Student: What is the target, and where does the binder sit on it?

Tutor: It is Rpo5, a DNA-directed RNA polymerase subunit from a Candidatus Woesearchaeota archaeon. The site spans helices, strands and loops, mixing charged and hydrophobic side chains. Every structure and outcome here is computed, so each statement about binding is a prediction rather than a measurement.

Student: The target sequence is: MPKTIKIQDHILVPKHVLLTKEEAQALFSKYNITPSQMPMISAKDPAIKELNAEVGDVIKVLRNSQTEKDAVFFRIVKAD

The starting antibody Fv is: VH: EVQLEQSGAELMKPGASVKISCKATGYTFTNFYMEWIKQRPGHSLEWIGEINLGSGKTYYNEKVKGKVTFTADASSNTAYMQLSSLTSEDSAVYYCARSRSIMQYWGQGTTLTVSS VL: DIELTQSPATLSVTPGDSVSLSCRASQSVLDFLHWYQQKSHESPRLLIKYASLLESGIPSRFSGSGSGTDFTLSINSVETEDFGVYFCQQDRVYSTTFGGGTKLDIK

Here is the predicted structure of the unmutated complex.
Amino acid sequence: MPKTIKIQDHILVPKHVLLTKEEAQALFSKYNITPSQMPMISAKDPAIKELNAEVGDVIKVLRNSQTEKDAVFFRIVKAD
Amino acid sequence: EVQLEQSGAELMKPGASVKISCKATGYTFTNFYMEWIKQRPGHSLEWIGEINLGSGKTYYNEKVKGKVTFTADASSNTAYMQLSSLTSEDSAVYYCARSRSIMQYWGQGTTLTVSS
Amino acid sequence: DIELTQSPATLSVTPGDSVSLSCRASQSVLDFLHWYQQKSHESPRLLIKYASLLESGIPSRFSGSGSGTDFTLSINSVETEDFGVYFCQQDRVYSTTFGGGTKLDIK
């Protein structure tokens, strides 16, 4: 990379994806979970800084590990 | 800064149609939903419906079925709500609100008065 | 539709008092319940998301609690700028609905 490397492109950082409204609603329904049951992530966290996430948005975290292939985690955005 | 600017007050006669605009600035227009809310004097807020600004998909409150049409113009960052067959029951302040999950930013409101 | 019943309809207080506003749902909305403030001649302002998650820029004297059918908005040490009408809103199911509001007045 001639200028900068984005934090999301670093091999050790899991990919973070901002869910749409429909995706978040489907998540809550499919897994029978509520926003209060979700782990939180700061809107200013380097891993999601480029997503322009707002308080209450849902982040999907994708992991590639040798022990937990296709691992997926979810977080809700909070204010600092 | 995120701003929603609505069109000005309207004085209309029964049976007419009106189109209210909501112009968005300060964010990428198509990444969000536009919500529309009605508030009659001395009454609470009533959700009219929403439009996905990316896909154009709409959802309407069943109580307004056939009364309301949502559209959007991405090139002008403007959402529209058209009300048809106006009656005195349609006299209210109408708000647009931007959401991805929740209605975080609201327009200033558009006052509609329908009188004979 | 899910009915949201807010009580009291009006609450008269002196600045510095602490208050609690109630919102009750006709059926469970889990924690898909939000709170708004509307001052005279203004559009609503979002205060609390998902029952208890404080919106950016909202003073910490505001807090929310509850889940299911019973929810509370609390204001610790009311300031003169807090007078207005407070609405709860559910968005667990379509159509989304609002409560009737609680007017917070100066005594």

Numbering runs sequentially along each chain. H: and L: mark the binder's heavy and light chains, and unprefixed residues are the target's. What does L:F32->Y do?

Tutor: It underperforms in silico. The phenylalanine, in CDR-L1, rests against F28 and P35. Tyrosine adds only a hydroxyl, but the variant has no reliable pose to explain the drop. The starting design remains the incumbent, our best so far.

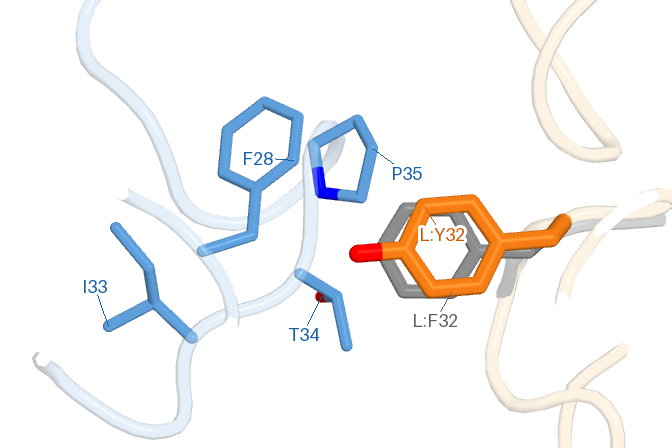
L:F32->Y beside F28, I33 and P35, with the old side chain gray, the new one orange and target residues blue. In every panel, a dashed line is a polar contact in that particular model; the description keeps to bonds found in a majority of the models.

Student: What about H:R100->K + H:Y105->R in CDR-H3?

Tutor: Predicted affinity falls, so neither is kept. H:R100 lies against L18, forms a salt bridge with D57 and hydrogen-bonds to the N52 backbone, while H:Y105 only grazes E54. The variant cannot be placed with confidence, and the pairing hides which substitution is responsible.

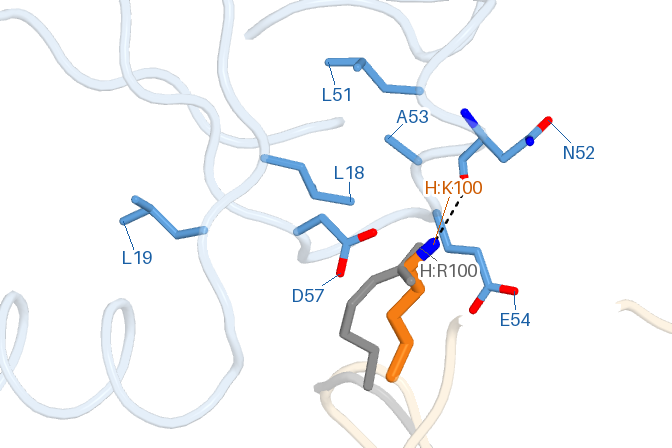
H:R100->K near L18, N52 and D57.

Student: And L:S56->A in CDR-L2?

Tutor: It is predicted to be tolerated, with essentially no change. Serine brushes V55 and A79, and alanine just V55, so the hydroxyl seems to contribute little. The incumbent stays.

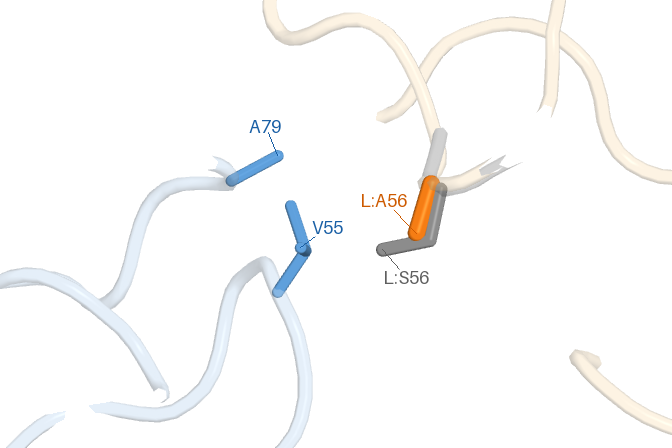
L:S56->A near V55 and A79.

Student: How does H:S101->L fare?

Tutor: The modelled interaction gets stronger, and this becomes the incumbent. The CDR-H3 serine only skims V55, G56 and D57, whereas leucine reaches K21 and A24 on a helix. Alanine's methyl and lysine's hydrocarbon stem both suit a nonpolar partner, so leucine probably fills space that serine leaves unused.

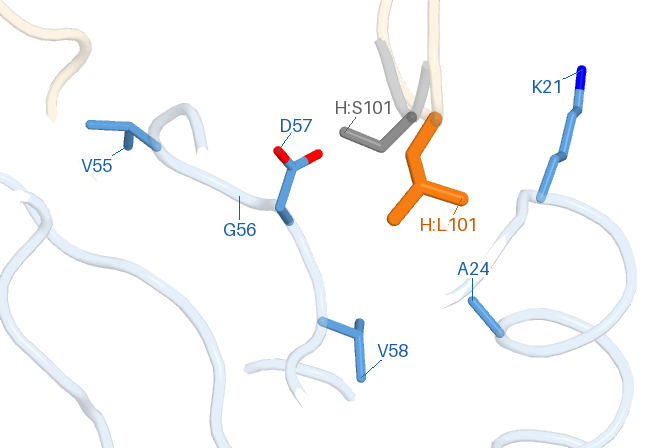
H:S101->L among K21, A24, V55, G56 and D57.

Student: What happens with H:R100->K alone?

Tutor: It is expected to be a much weaker binder and is discarded. Arginine contacts L18 and pairs with D57, but lysine yields no dependable pose. Since both are positive, charge seems insufficient. Arginine's longer reach and flat guanidinium group, which can donate several hydrogen bonds, may be what fits here.

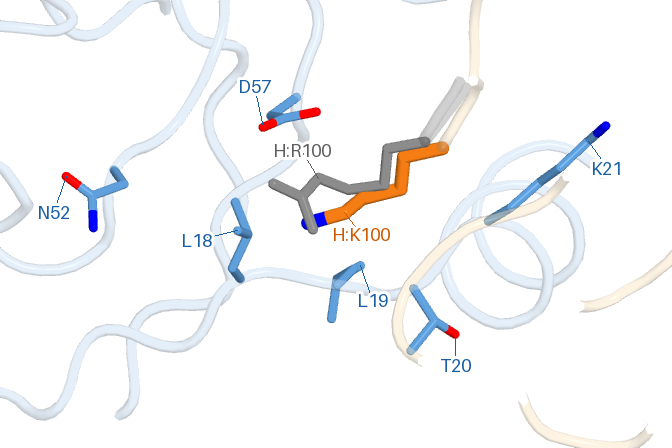
H:R100->K near L18 and D57.

Student: And L:F32->Y, now with H:L101 present?

Tutor: This time it outperforms the incumbent in silico and is carried forward. The ring still meets F28 and P35, and the hydroxyl hydrogen-bonds to the backbone of I33. The same substitution underperforms with H:S101, so context matters. Perhaps the leucine steadies an arrangement in which the hydroxyl can find its partner.

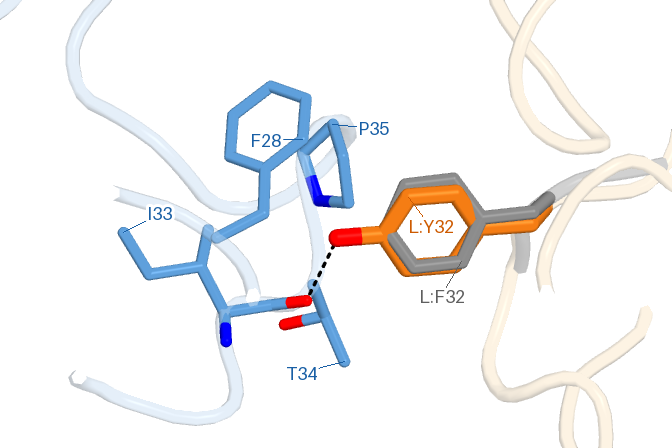
L:F32->Y beside F28, I33 and P35.

Student: What comes of L:E55->D + L:S95->P?

Tutor: Predicted affinity rises, and both join the incumbent. Either acid at L:55, in CDR-L2, only brushes V55, and neither residue at L:95, in CDR-L3, holds a lasting target contact. Proline can stiffen a loop, but the contacts do not explain the gain, and neither substitution can be credited alone.

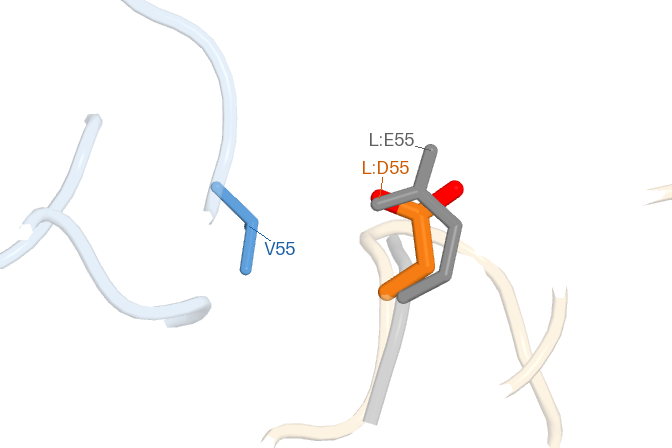
L:E55->D near V55.

Student: How about H:Y33->T in CDR-H1?

Tutor: That is predicted to be severely damaging, so tyrosine stays. Its ring lies along K21 and E22, and it hydrogen-bonds to E22. Threonine hardly reaches K21. It also has a hydroxyl, but apparently on too short a side chain to replace the tyrosine's.

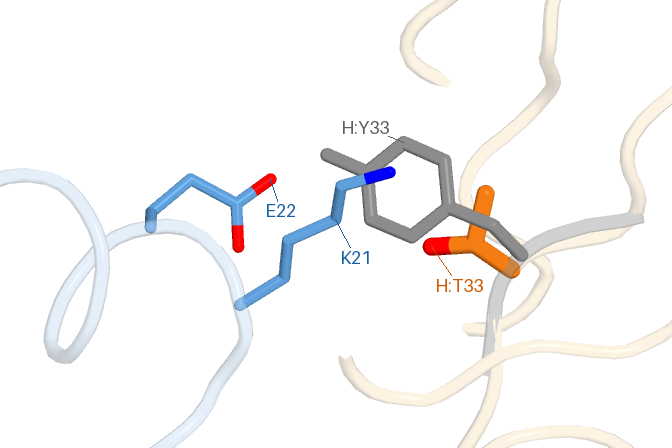
H:Y33->T beside K21 and E22.

Student: And L:L54->V + L:Y94->V?

Tutor: The pair is predicted to be advantageous and gives a new incumbent. At L:54, in CDR-L2, both residues only skim V55 and A79. In CDR-L3, L:Y94 hydrogen-bonds to Q25, while valine makes no persistent contact. That bond seems dispensable, but the contacts reveal neither why the variant improves nor which substitution helps.

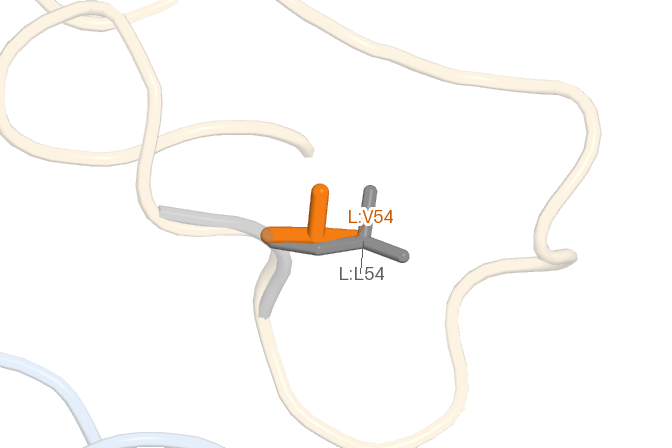
L:L54->V, with no target residue close enough to be drawn.

Student: What does H:E50->K + L:D55->L do?

Tutor: The modelled interaction gets much weaker, and the incumbent stands. H:E50, in CDR-H2, forms a salt bridge with K21, while L:D55 merely grazes V55 and A79. No trustworthy pose emerges. Putting a positive charge opposite K21 is the likelier cause, although the leucine may contribute.

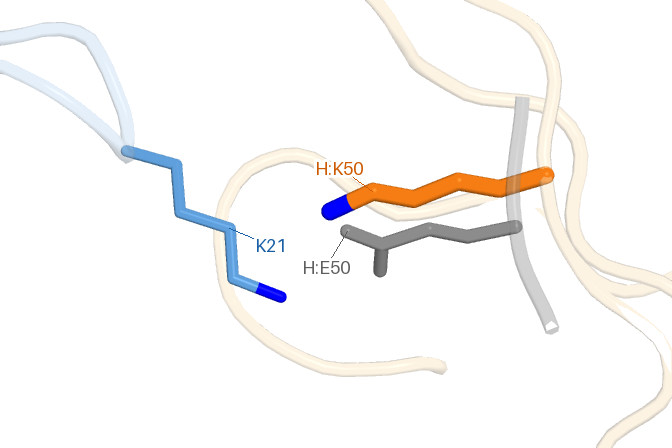
H:E50->K beside K21.

Student: What about H:Y33->D + L:Y32->F?

Tutor: Predicted affinity falls sharply, and both are dropped. Aspartate gains a salt bridge with K21 but gives up the tyrosine's packing and its hydrogen bond to E22. Phenylalanine keeps F28 and P35 but loses the bond to I33. The blame cannot be divided, though the result agrees with the threonine variant in suggesting that H:33 needs a large ring.

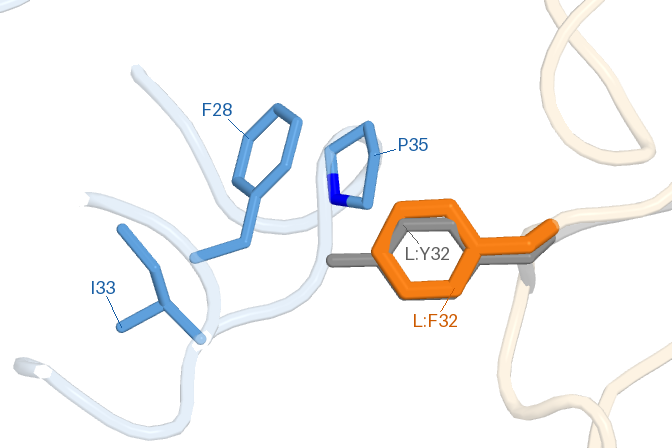
L:Y32->F beside F28, I33 and P35.

Student: And H:R98->M + L:L30->D?

Tutor: This underperforms badly in silico and is set aside. In CDR-H3, neutral methionine loses arginine's salt bridge with E54. In CDR-L1, aspartate touches T34 as leucine does. Elsewhere, H:Y105 gains a hydrogen bond to E54 and L:D31 trades packing on T34 for a hydrogen bond, but the H:E35 salt bridge to K21 and the L:Y32 bond to I33 disappear. The lost charge pairs plausibly outweigh the gains, though neither substitution is isolated.

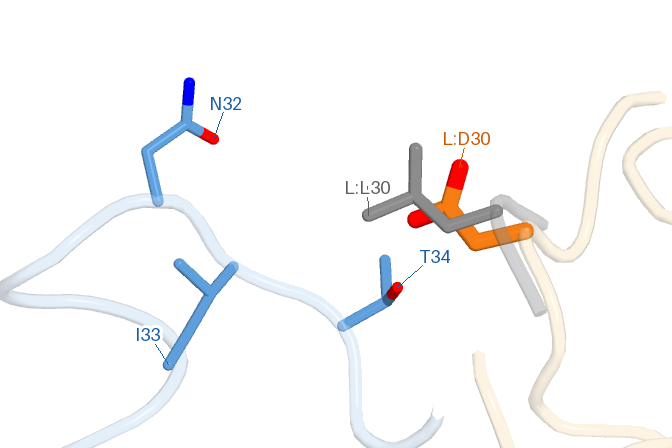
L:L30->D near N32, I33 and T34.

Student: How does H:F29->Y + L:L53->I turn out?

Tutor: It is expected to be a weaker binder, so the incumbent is unchanged. In CDR-H1, tyrosine hydrogen-bonds to N52, where phenylalanine has no steady partner. In CDR-L2, isoleucine keeps leucine's contacts with S36, M40 and I76. Meanwhile H:R100 gains a bond to the N52 backbone but stops packing against L18 and D57, and H:N52 loses its hydrogen bond to E22. The new contacts may come at the expense of better ones, with either substitution responsible.

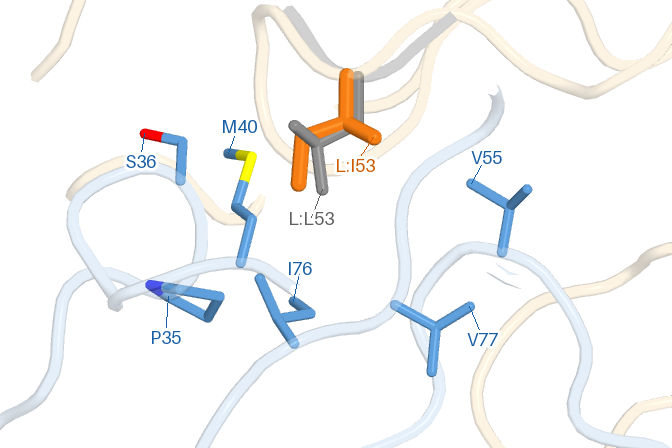
L:L53->I near S36, M40 and I76.

Student: What does L:Y32->F do by itself?

Tutor: The modelled interaction weakens, and tyrosine is retained. Phenylalanine still meets F28 and P35, but the hydrogen bond to the I33 backbone goes, as does the one from H:N52 to E22. This isolates the hydroxyl as useful in the current background.

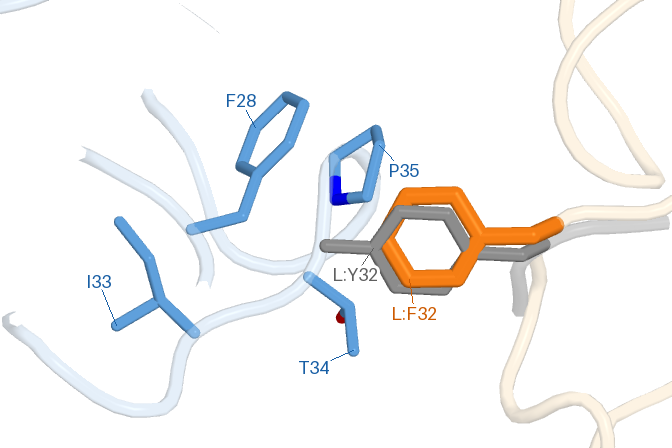
L:Y32->F beside F28, I33 and P35.

Student: And L:Y50->D in CDR-L2?

Tutor: Predicted affinity drops steeply, so it is rejected. Tyrosine covers P35, G56 and I76, a largely nonpolar patch, and the aspartate variant has no convincing pose. A short, charged side chain would probably cover little of that surface and be costly to strip of water.

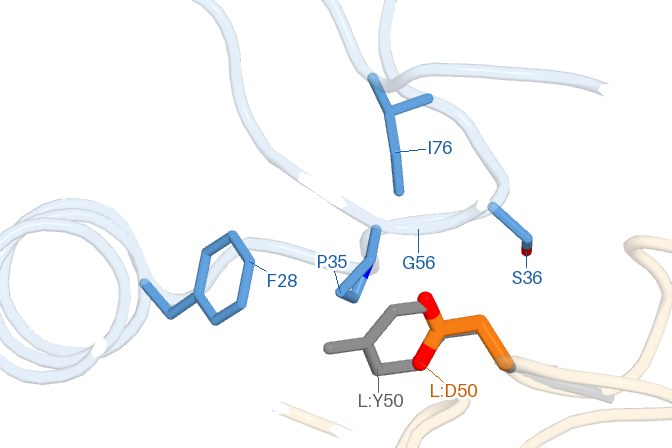
L:Y50->D, laid onto the incumbent's pose, near P35, G56 and I76.

Student: What about L:R92->N in CDR-L3?

Tutor: It is predicted to be highly damaging and is not kept. Arginine only brushes N32, and asparagine has no stable target contact. Although L:D31 gains a hydrogen bond to T34, the links from H:E35 to K21, H:N52 to E22 and L:Y32 to I33 are lost. Its direct contact hardly explains so large a loss, so arginine may help position the surrounding loops.

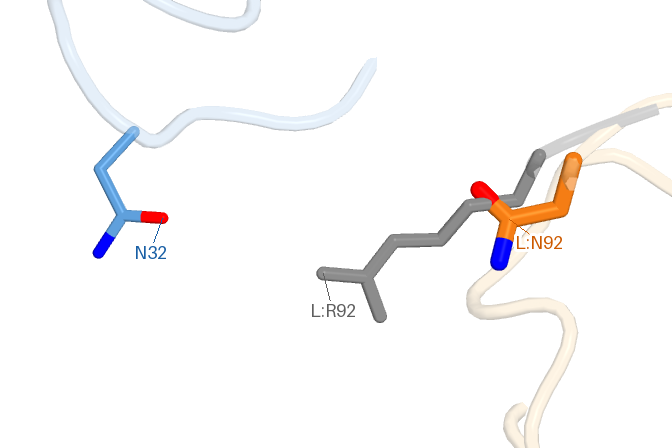
L:R92->N near N32.

Student: Which design is best overall?

Tutor: The one carrying H:S101->L + L:F32->Y + L:L54->V + L:E55->D + L:Y94->V + L:S95->P. It is expected to bind far more strongly than the starting design, and its interface is modelled with confidence.

Its sequence is: VH: EVQLEQSGAELMKPGASVKISCKATGYTFTNFYMEWIKQRPGHSLEWIGEINLGSGKTYYNEKVKGKVTFTADASSNTAYMQLSSLTSEDSAVYYCARSRLIMQYWGQGTTLTVSS VL: DIELTQSPATLSVTPGDSVSLSCRASQSVLDYLHWYQQKSHESPRLLIKYASLVDSGIPSRFSGSGSGTDFTLSINSVETEDFGVYFCQQDRVVPTTFGGGTKLDIK

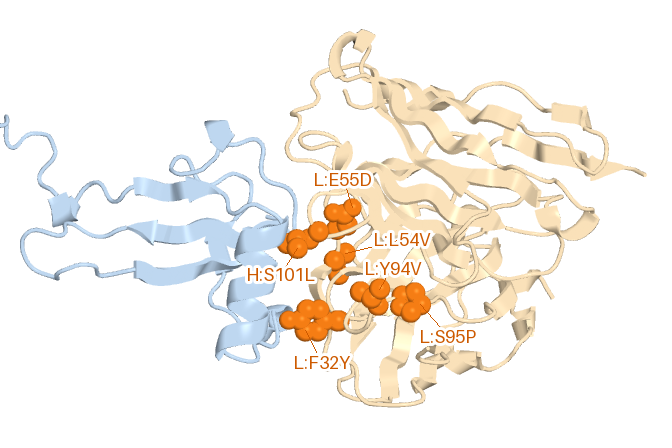
The whole final complex, with the target pale blue, the binder pale orange and side chains that differ from the start as orange spheres.

Student: So what does this target want from a binder?

Tutor: Around K21 and E22, the predictions favor acids at H:35 and H:50, tyrosine at H:33 and a nonpolar leucine at H:101. They favor arginine at H:100 against L18 and D57, and probably at H:98 opposite E54.

On the light chain, they favor tyrosine at L:50 over P35, G56 and I76. With H:L101 present, they also favor tyrosine at L:32, against F28 and P35 and bonded to the I33 backbone. L:D31 bonding to S36, L:K49 bonding to the V55 backbone and L:L53 against M40 support the modelled interface, though none is varied alone.

The predictions disfavor shrinking the contact tyrosines, substituting lysine for H:R100 and, probably, placing positive charge opposite K21. They also favor keeping L:R92, however slight its direct contact looks.